Scientist: The target is a DUF2203 domain-containing protein from Actinomycetota, possibly a single domain of it.

Target sequence: MPDRMFTPAEANSALSEVRPAAERLVGVRRRMRELEHTQGALVTAIGGNGGGYAASDLNAAQTELLGLADVAVACVGRLEEIGVVVKDLDTGLLDFPACRPGPDGELAEVELCWQVGEATVSQWHVPGEGFAGRKPIDWDE

Starting minibinder sequence: MESLEELARRAIRKYAERLRRGEPDSEEDRFAAIVAQLVNRDPEKGIRFLRIFYGEDALERLRRYLER

The two are predicted to dock like this:
Amino acid sequence: MPDRMFTPAEANSALSEVRPAAERLVGVRRRMRELEHTQGALVTAIGGNGGGYAASDLNAAQTELLGLADVAVACVGRLEEIGVVVKDLDTGLLDFPACRPGPDGELAEVELCWQVGEATVSQWHVPGEGFAGRKPIDWDE
Amino acid sequence: MESLEELARRAIRKYAERLRRGEPDSEEDRFAAIVAQLVNRDPEKGIRFLRIFYGEDALERLRRYLER
């Protein structure tokens, strides 16, 4: 269980810090996928011929990969400090742990849902339902 | 149950053997090559990155790779 529960207002206030970190993570994910393709091709060519690629090209790709790892670790660490859970790095889908009042006033644990590209935190879902279960936030009490 | 670190080490070893024999398949070995690059140069940071980016998917991909 995460230690922090957000109100909708708190989640929206946190977006000033959450958005840049999430956007960087999506960028890292995209670049990682590009490097996966390039690295596989370089490795296959080297293995088949006993080496034909320039060492500088392989070193540059490895250096970039390690730099991307540094960025990703920092961004995830920041999101964890804020209390946000990353759900999908490809789309930049994040959840804020929250409580929603039920009809009798009892609080139920829910997840406020936000995806990179959205202006505000405006949706929630039941834990486990994810993006498909999104509903507009209907509390501000 | 094998940890991500144990699976990574075994996958790196399998990949290195395939590379030495001139047998790597770019589709099947692609993830193992990334794992090797991350983990061999900085094991602690590499494993953390795999947990962040792939999570349980890393475990499953490594298990599948080793079962071949």
């Amino acid at each position: 269980m995460p230690d922090r529960m957000f109100t909708p207002a708190e989640a929206n206030s946190a977006l000033s810090e959450v958005r840049p970190a999430a956007e960087r993570l999506v960028g890292v994910r995209r670049r990682m996928r590009e490097l996966e393709h390039t690295q596989g091709a370089l490795v296959t060519a080297i293995g088949g011929n006993g080496g034909g690629y320039a060492a500088s090209d392989l070193n540059a790709a490895q250096t970039e990969l390690l730099g991307l790892a540094d960025v990703a670790v920092a961004c995830v660490g920041r999101l964890e400090e804020i209390g946000v859970v990353v759900k999908d790095l490809d789309t930049g889908l994040l959840d804020f742990p929250a409580c929603r009042p039920g009809p009798d006033g009892e609080l139920a644990e829910v997840e406020l849902c936000w995806q990179v590209g959205e202006a505000t935190v405006s949706q929630w879902h039941v834990p486990g339902e994810g993006f498909a279960g999104r509903k507009p936030i209907d509390w501000d009490e | 149950m094998e940890s991500l670190e144990e699976l990574a080490r075994r996958a790196i070893r399998k990949y290195a053997e395939r590379l030495r024999r001139g047998e790597p398949d770019s589709e099947e070995d692609r993830f193992a090559a990334i794992v090797a690059q991350l983990v061999n140069r900085d094991p602690e940071k590499g494993i953390r990155f795999l947990r962040i980016f792939y999570g349980e998917d890393a475990l499953e991909r490594l298990r599948r790779y080793l079962e071949r």

Every structure and every effect on binding here is computed rather than measured.

Is a binder carrying p.Gln37Phe and p.Ile52Glu an improvement or a regression over the starting sequence?

Colleague: A predicted regression. Neither this design nor the starting one can be placed reliably on the target, so contacts cannot explain the difference. The start remains the parent sequence.

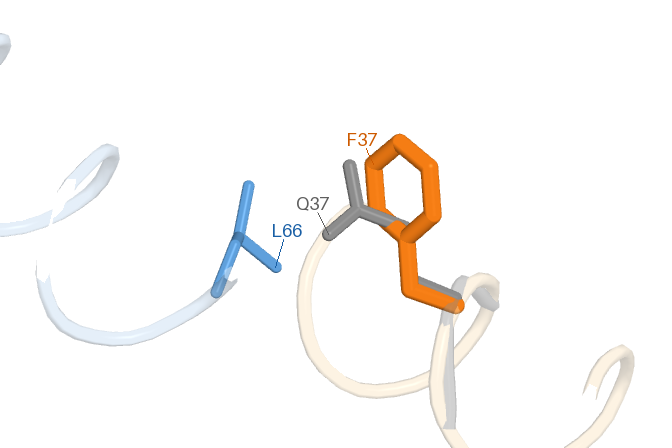
Binder p.Gln37Phe with target Leu66, the old binder overlaid on the new pose; close-ups show old side chains in gray, new ones in orange and target residues in blue. In every panel, a dashed line is a polar contact in that particular model; the text follows the consensus of the predictions, so the two can differ.

Scientist: Do p.Ala16Tyr and p.Arg30Gly improve binding over the parent sequence?

Colleague: Yes, predicted binding improves, and both are carried forward. The binder now has a credible pose. Its Tyr16, in helix 1, makes no consistent contact, while Gly30, in helix 2, grazes target Gly40 and Val43. Removing a long arginine may let the helices approach, though neither mutation is tested alone.

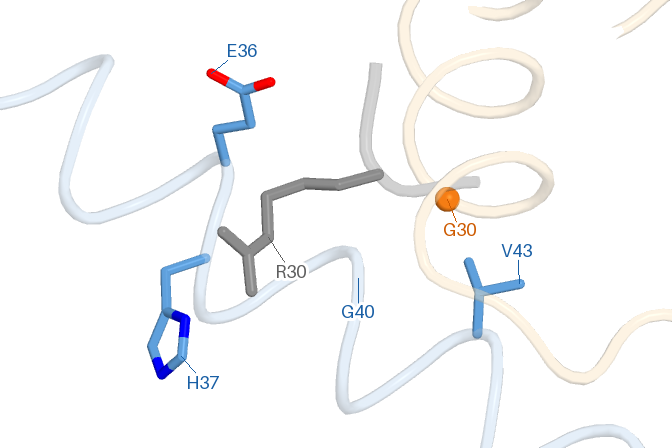
Binder p.Arg30Gly with target Glu36, His37, Gly40 and Val43.

Scientist: What verdict would you give p.Lys45Trp with p.Phe53Tyr?

Colleague: Very unfavourable; predicted binding falls sharply. In the parent sequence's helix 3, Lys45 forms a salt bridge with target Asp70, and Phe53 sits against target Leu25, Val28, Arg29, Met32, Ala72 and Leu89. The new design has no dependable pose. Losing the charge pair or pushing a hydroxyl into that largely nonpolar patch could be responsible.

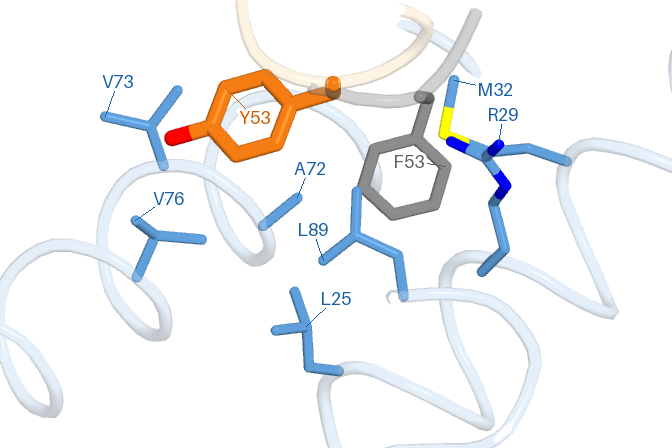
Binder p.Phe53Tyr with target residues including Leu25, Arg29, Met32 and Leu89.

Scientist: Would p.Gly30Ile and p.Lys45Phe disrupt binding?

Colleague: Yes, they are predicted to weaken it. Binder Ile30 rests more fully on target Gly40 and Val43, and binder Phe45 lies against target Ala69, Asp70 and Val73. But the salt bridge is gone, and binder Leu38 and Tyr54 lose touch with target Leu65 and Glu36, respectively. The added nonpolar contact apparently fails to compensate.

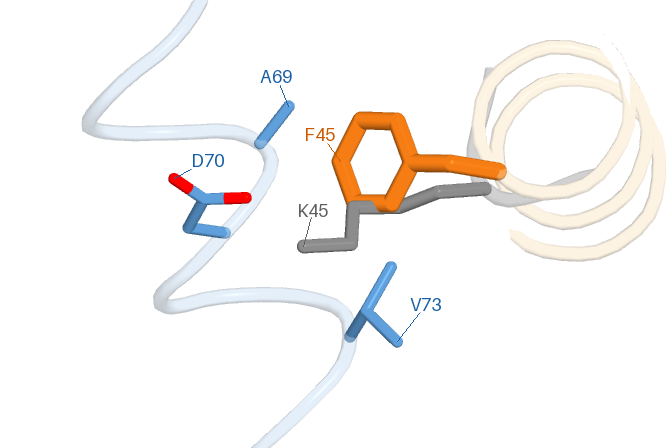
Binder p.Lys45Phe with target Ala69, Asp70 and Val73.

Scientist: Is the p.Ile34Asn design worse at binding than the parent sequence?

Colleague: Yes, it is predicted to be worse. Ile34, in binder helix 2, lies against target Glu36 and Gln39. Asparagine hydrogen-bonds to Gln39 and touches target Leu65, but binder Tyr54 loses its contact with Glu36. This lone mutation suggests that nonpolar bulk is worth more here than a hydrogen bond, even beside polar neighbours.

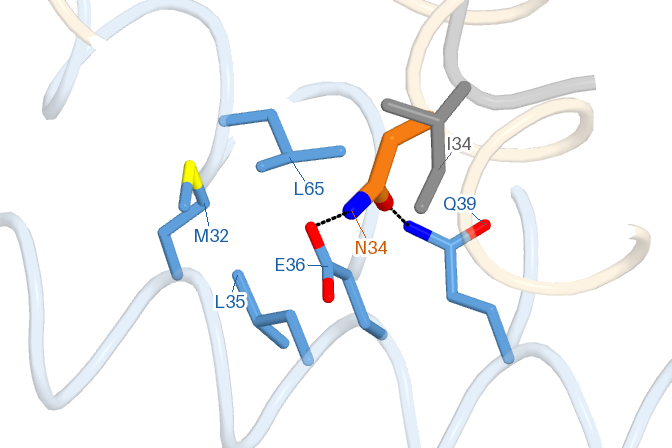
Binder p.Ile34Asn with target Met32, Leu35, Glu36, Gln39 and Leu65.

Scientist: Is p.Ala33Arg with p.Phe49Arg an improvement or a regression?

Colleague: A large predicted regression, with no trustworthy pose left. In the parent sequence, Ala33 just brushes target Val43, and Phe49, in helix 3, covers target Met32, Ala69 and Ala72. Both arginines bring charge to nonpolar surfaces, which is probably costly, though their effects cannot be separated.

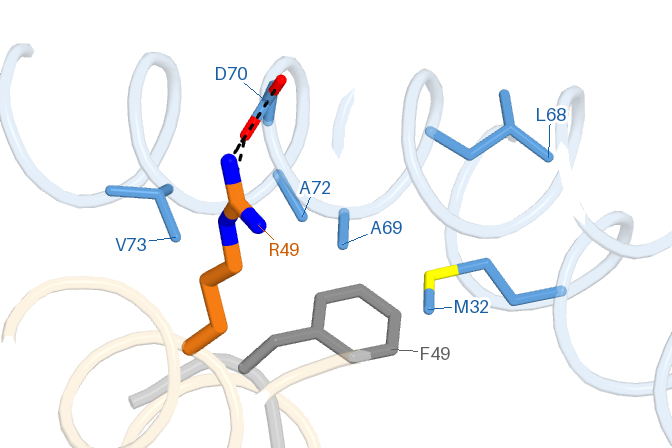
Binder p.Phe49Arg with target residues including Met32, Leu68, Ala69 and Ala72.

Scientist: Does binding improve with p.Gln37Glu and p.Arg48Tyr?

Colleague: No, predicted binding declines. Binder position 37, in helix 2, still touches target Gln62 but loses its hydrogen bond to target Gln39. In helix 3, Tyr48 contacts target Val76 instead of Val73, and a hydrogen bond replaces the arginine's salt bridge to target Glu80. Either polar change could matter, as could binder Leu38 leaving target Leu65.

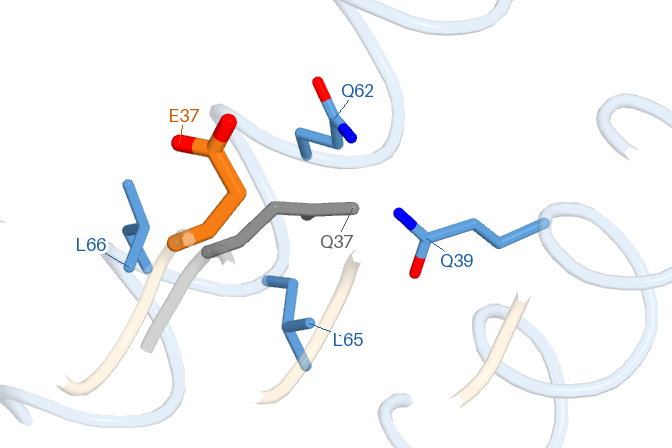
Binder p.Gln37Glu with target Gln39, Gln62, Leu65 and Leu66.

Scientist: What is your verdict on p.Phe53Ile?

Colleague: Strongly favourable; predicted binding rises greatly, and this becomes the parent sequence. Isoleucine keeps contact with target Val28, Arg29, Met32 and Ala72, giving up Leu25, Leu89 and a backbone hydrogen bond to Arg29. Meanwhile binder Phe49 gains target Val28 and Leu68, although binder Arg41 loses a salt bridge to target Asp70. The smaller side chain may let helix 3 settle better as a whole.

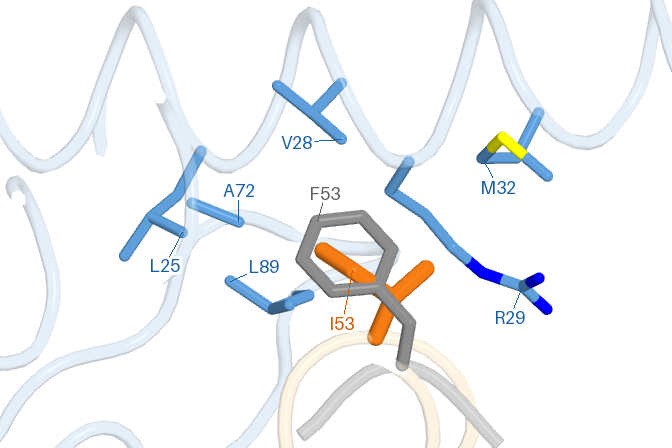
Binder p.Phe53Ile with target Leu25, Val28, Arg29, Met32, Ala72 and Leu89.

Scientist: Would p.Tyr15Ala and p.Leu19Ile disrupt binding?

Colleague: Yes, severely, according to the prediction. In binder helix 1, Ala15 hardly reaches target Val43, which the tyrosine covered, although Ile19 now rests there. Binder Glu27 comes close to the like-charged target Glu36, and binder Ile53 loses target Arg29 and Ala72. The cost may therefore be spread across the interface.

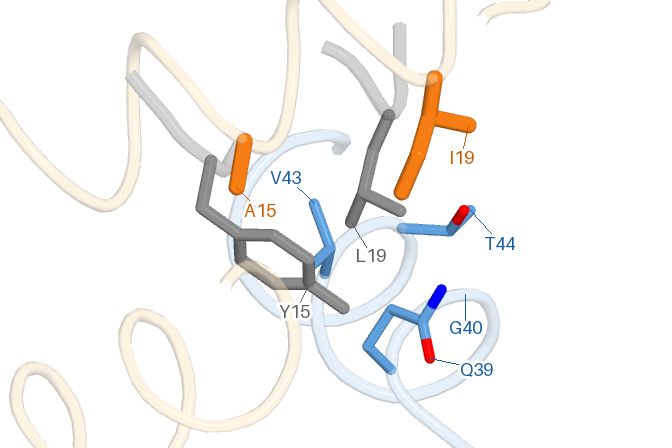
Binder p.Leu19Ile and p.Tyr15Ala with target Gln39, Gly40, Val43 and Thr44, the old binder overlaid on the new pose.

Scientist: Is the design with p.Ser26Glu and p.Gln37Leu worse than the parent sequence?

Colleague: No, it is predicted to be better, and both mutations stay. Binder Glu26, in helix 2, touches target Gly40 as serine did. Binder Leu37 keeps target Gln62 and Leu65, adds Leu42, Ile46 and Leu58, and makes a backbone hydrogen bond to Gln62. Binder Tyr15 also gains a hydrogen bond to the backbone of target Val43. Leucine filling a hydrophobic pocket is a plausible explanation, but Glu26 may contribute.

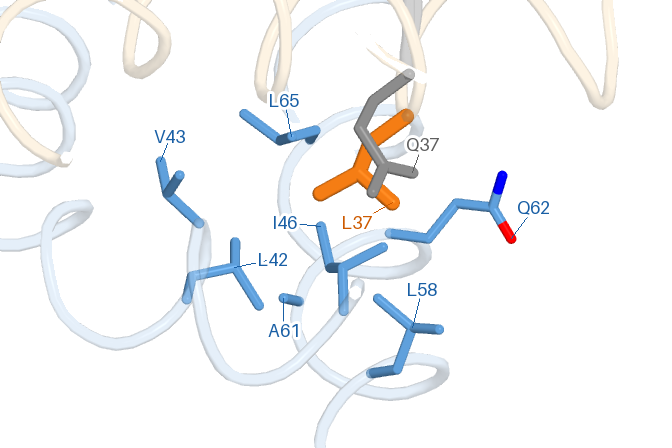
Binder p.Gln37Leu with target residues including Leu42, Ile46, Leu58, Gln62 and Leu65.

Scientist: Are p.Asp25Leu and p.Ile53Thr together an improvement or a regression?

Colleague: A steep regression in predicted binding. Binder position 25, in a loop, has no lasting contact either way. Binder Thr53 keeps target Arg29 and Met32 but loses Val28 and Ala72. The pose shifts, and binder Leu37 leaves target Leu58. Threonine is branched like isoleucine, but may be too small and polar for this patch.

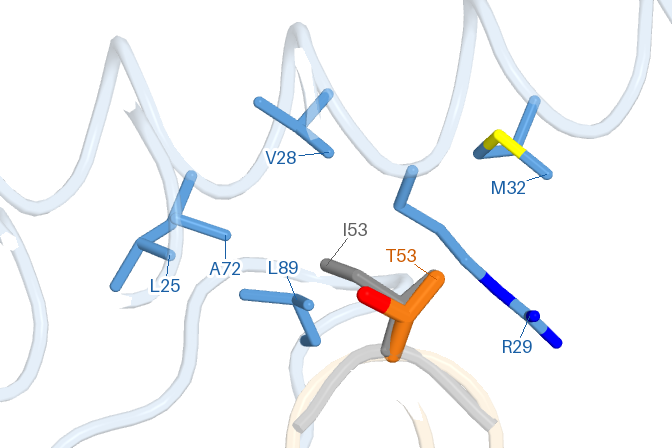
Binder p.Ile53Thr with target residues including Val28, Arg29, Met32 and Ala72.

Scientist: Do p.Glu26Arg and p.Tyr54Gly give improved binding?

Colleague: No, predicted binding declines greatly. Binder Arg26 no longer holds contact with target Gly40. In binder helix 3, Tyr54 lies against target Met32 and Glu36 and hydrogen-bonds to the latter, whereas glycine only skims target Arg29. Removing both ring and hydroxyl probably hurts, and glycine can also loosen a helix.

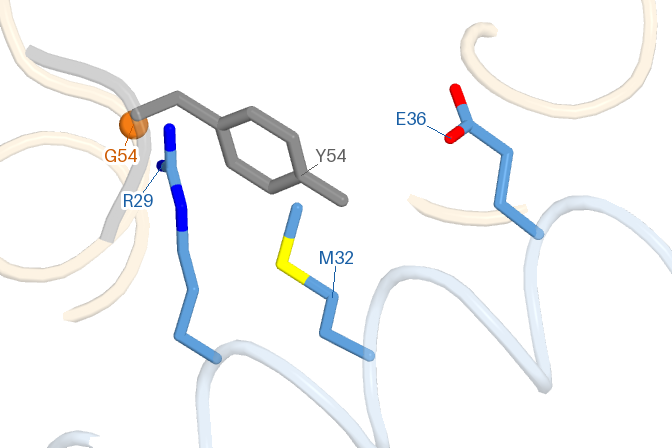
Binder p.Tyr54Gly with target Arg29, Met32 and Glu36.

Scientist: How would you judge p.Lys45Arg with p.Arg61Met?

Colleague: Very unfavourable; modelled binding drops a long way. Binder Arg45 preserves the salt bridge to target Asp70, but not lysine's close fit against Ala69 and Asp70. In binder helix 4, Met61 forfeits the arginine's salt bridge to target Glu36 and finds no stable replacement. Either loss could account for the drop.

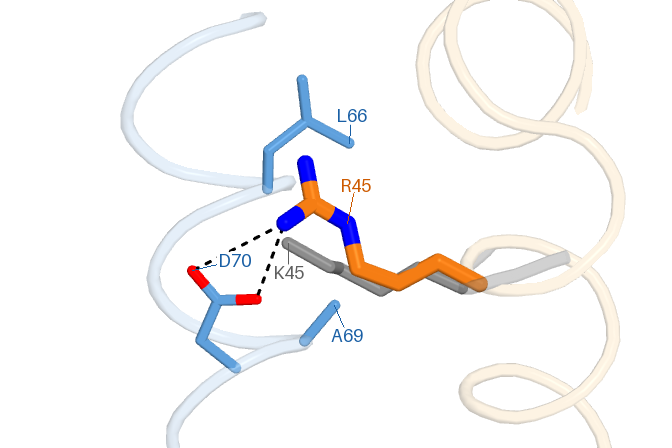
Binder p.Lys45Arg with target Leu66, Ala69 and Asp70.

Scientist: Would p.Glu26Ser and p.Ile53Phe disrupt binding?

Colleague: Yes, the predicted disruption is large. Both restore starting residues. Binder Ser26 leaves target Gly40 and only brushes Thr44. Binder Phe53 regains target Leu25 and Leu89, but binder Leu37 loses target Leu58 and its backbone hydrogen bond to Gln62. As the earlier single mutation suggests, the ring may reach farther at the expense of the fit elsewhere.

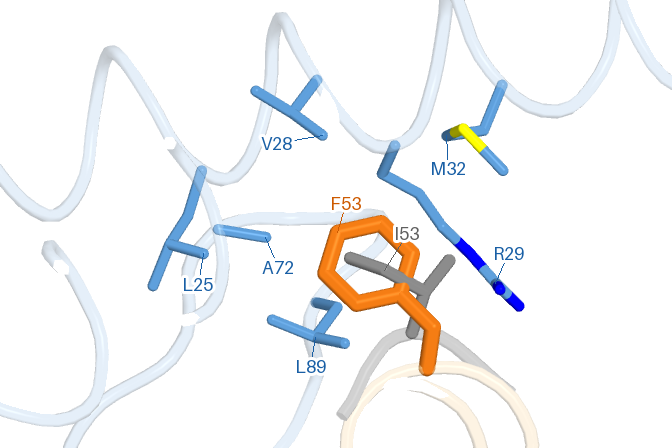
Binder p.Ile53Phe with target Leu25, Val28, Arg29, Met32, Ala72 and Leu89.

Scientist: Is the design with p.Leu37Glu and p.Lys45Thr worse at binding?

Colleague: Yes, far worse in the prediction, and its placement becomes uncertain. Glutamate puts a charge where the binder's leucine meets target Leu42, Ile46, Leu58 and Leu65, while threonine cannot form a salt bridge with target Asp70. Two anchoring points are probably undermined at once.

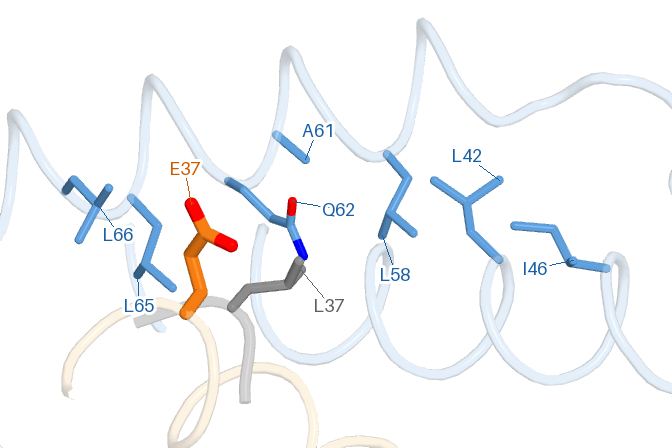
Binder p.Leu37Glu with target residues including Leu42, Ile46, Leu58 and Leu65.

Scientist: Is p.Asp25Gly with p.Leu37Asn an improvement or a regression?

Colleague: A predicted regression. Gly25, in the binder's loop, makes only glancing contact with target Thr44. Binder Asn37 retains target Gln62 and Leu65 but loses Leu42, Ile46 and Leu58. Asparagine resembles leucine in shape, so this hints that the pocket needs a nonpolar occupant, although the loop mutation may play a part.

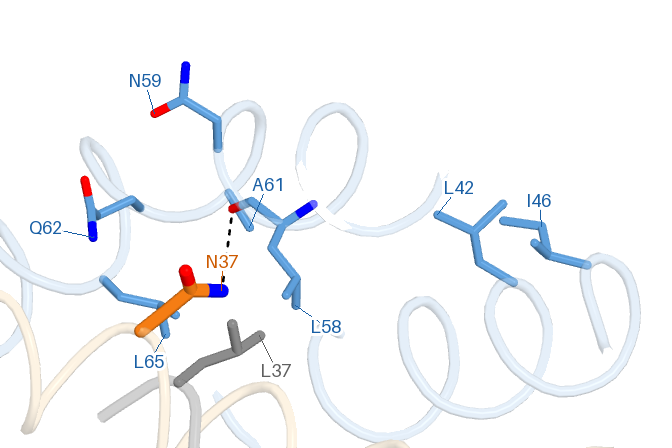
Binder p.Leu37Asn with target residues including Leu42, Ile46, Leu58, Gln62 and Leu65.

Scientist: Has binding improved with p.Ile34Val and p.Ile52Met?

Colleague: No, it is predicted to decline sharply. Binder Val34 touches the same target residues as isoleucine: Glu36, Gln39 and Leu65. Met52, in binder helix 3, keeps target Val73 and Val76 but loses Ala72. Binder Arg48 and Ile53 also lose target Val73 and Met32, respectively, while binder Asp57 gains a salt bridge to target Arg29. Helix 3 may sit less snugly, but the contacts do not fully explain so large a drop.

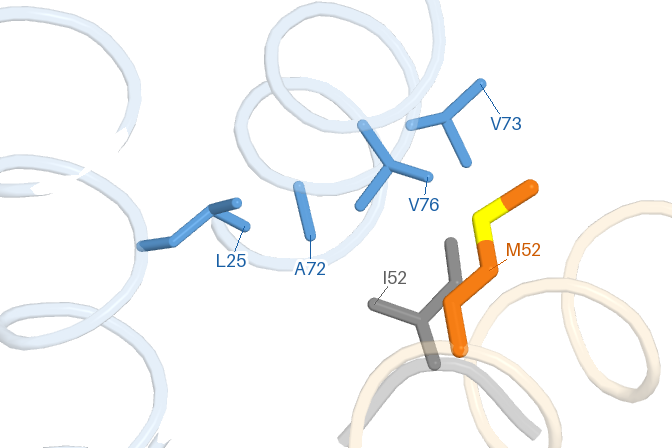
Binder p.Ile52Met with target Leu25, Ala72, Val73 and Val76.

Scientist: What verdict would you give p.Ala33Leu with p.Arg51Glu?

Colleague: Favourable; predicted binding goes up, and both are kept. Leu33, in binder helix 2, reaches target Leu42 as well as Val43, which alanine already touched. Binder position 51, in helix 3, has no persistent contact before or after. Binder Pro24 gains target Gly47, while binder Tyr15 loses its hydrogen bond to Val43. Covering more nonpolar surface plausibly helps, though the charge reversal might too.

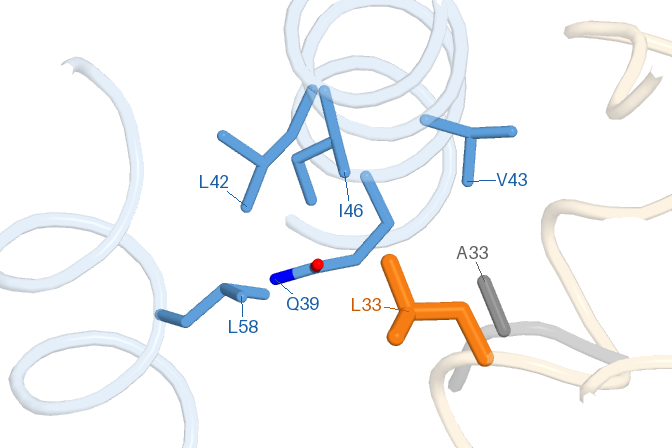
Binder p.Ala33Leu with target Gln39, Leu42, Val43, Ile46 and Leu58.

Scientist: Which design is best overall?

Colleague: That one, which has a confidently modelled interface and is predicted to bind far better than the start. It carries p.Ala16Tyr, p.Ser26Glu, p.Arg30Gly, p.Ala33Leu, p.Gln37Leu, p.Arg51Glu and p.Phe53Ile.

Final sequence: MESLEELARRAIRKYYERLRRGEPDEEEDGFALIVALLVNRDPEKGIRFLEIIYGEDALERLRRYLER

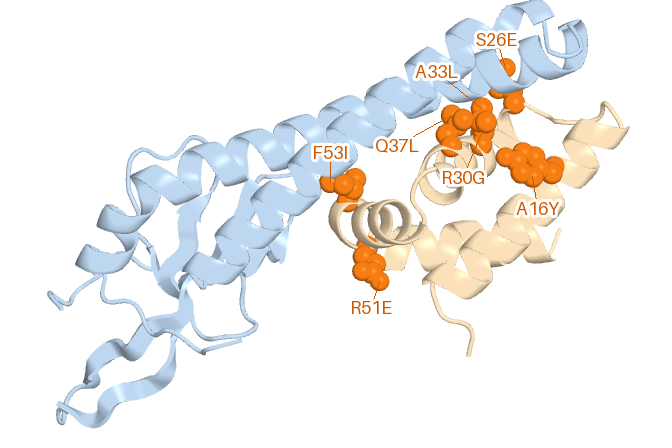
The whole final complex, with the target in pale blue, the binder in pale orange and side chains that differ from the start as orange spheres.

Scientist: So what does this target want from a binder?

Colleague: The predictions favour well-fitted nonpolar side chains along binder helices 2 and 3. In helix 2, that means Leu33 against target Leu42 and Val43, Ile34 against target Met32, Glu36, Gln39 and Leu65, and Leu37 against target Leu58, Gln62 and Leu65. In helix 3, Phe49, Ile52 and Ile53 together cover the target surface around Val28, Met32, Leu68, Ala72, Val73 and Val76.

They also favour positive residues facing the target's acidic ones: binder Lys45 with Asp70, Arg48 with Glu80 and Arg61 with Glu36, which also accepts a hydrogen bond from binder Tyr54.

They disfavour polar or charged replacements for the binder's nonpolar residues at 34, 37, 49 and 53, an aromatic ring at 53, and giving up those salt bridges or Tyr54. Only the preferences for isoleucine over asparagine at 34 and over phenylalanine at 53 rest on single mutations; the others are inferred from paired mutations and modelled contacts.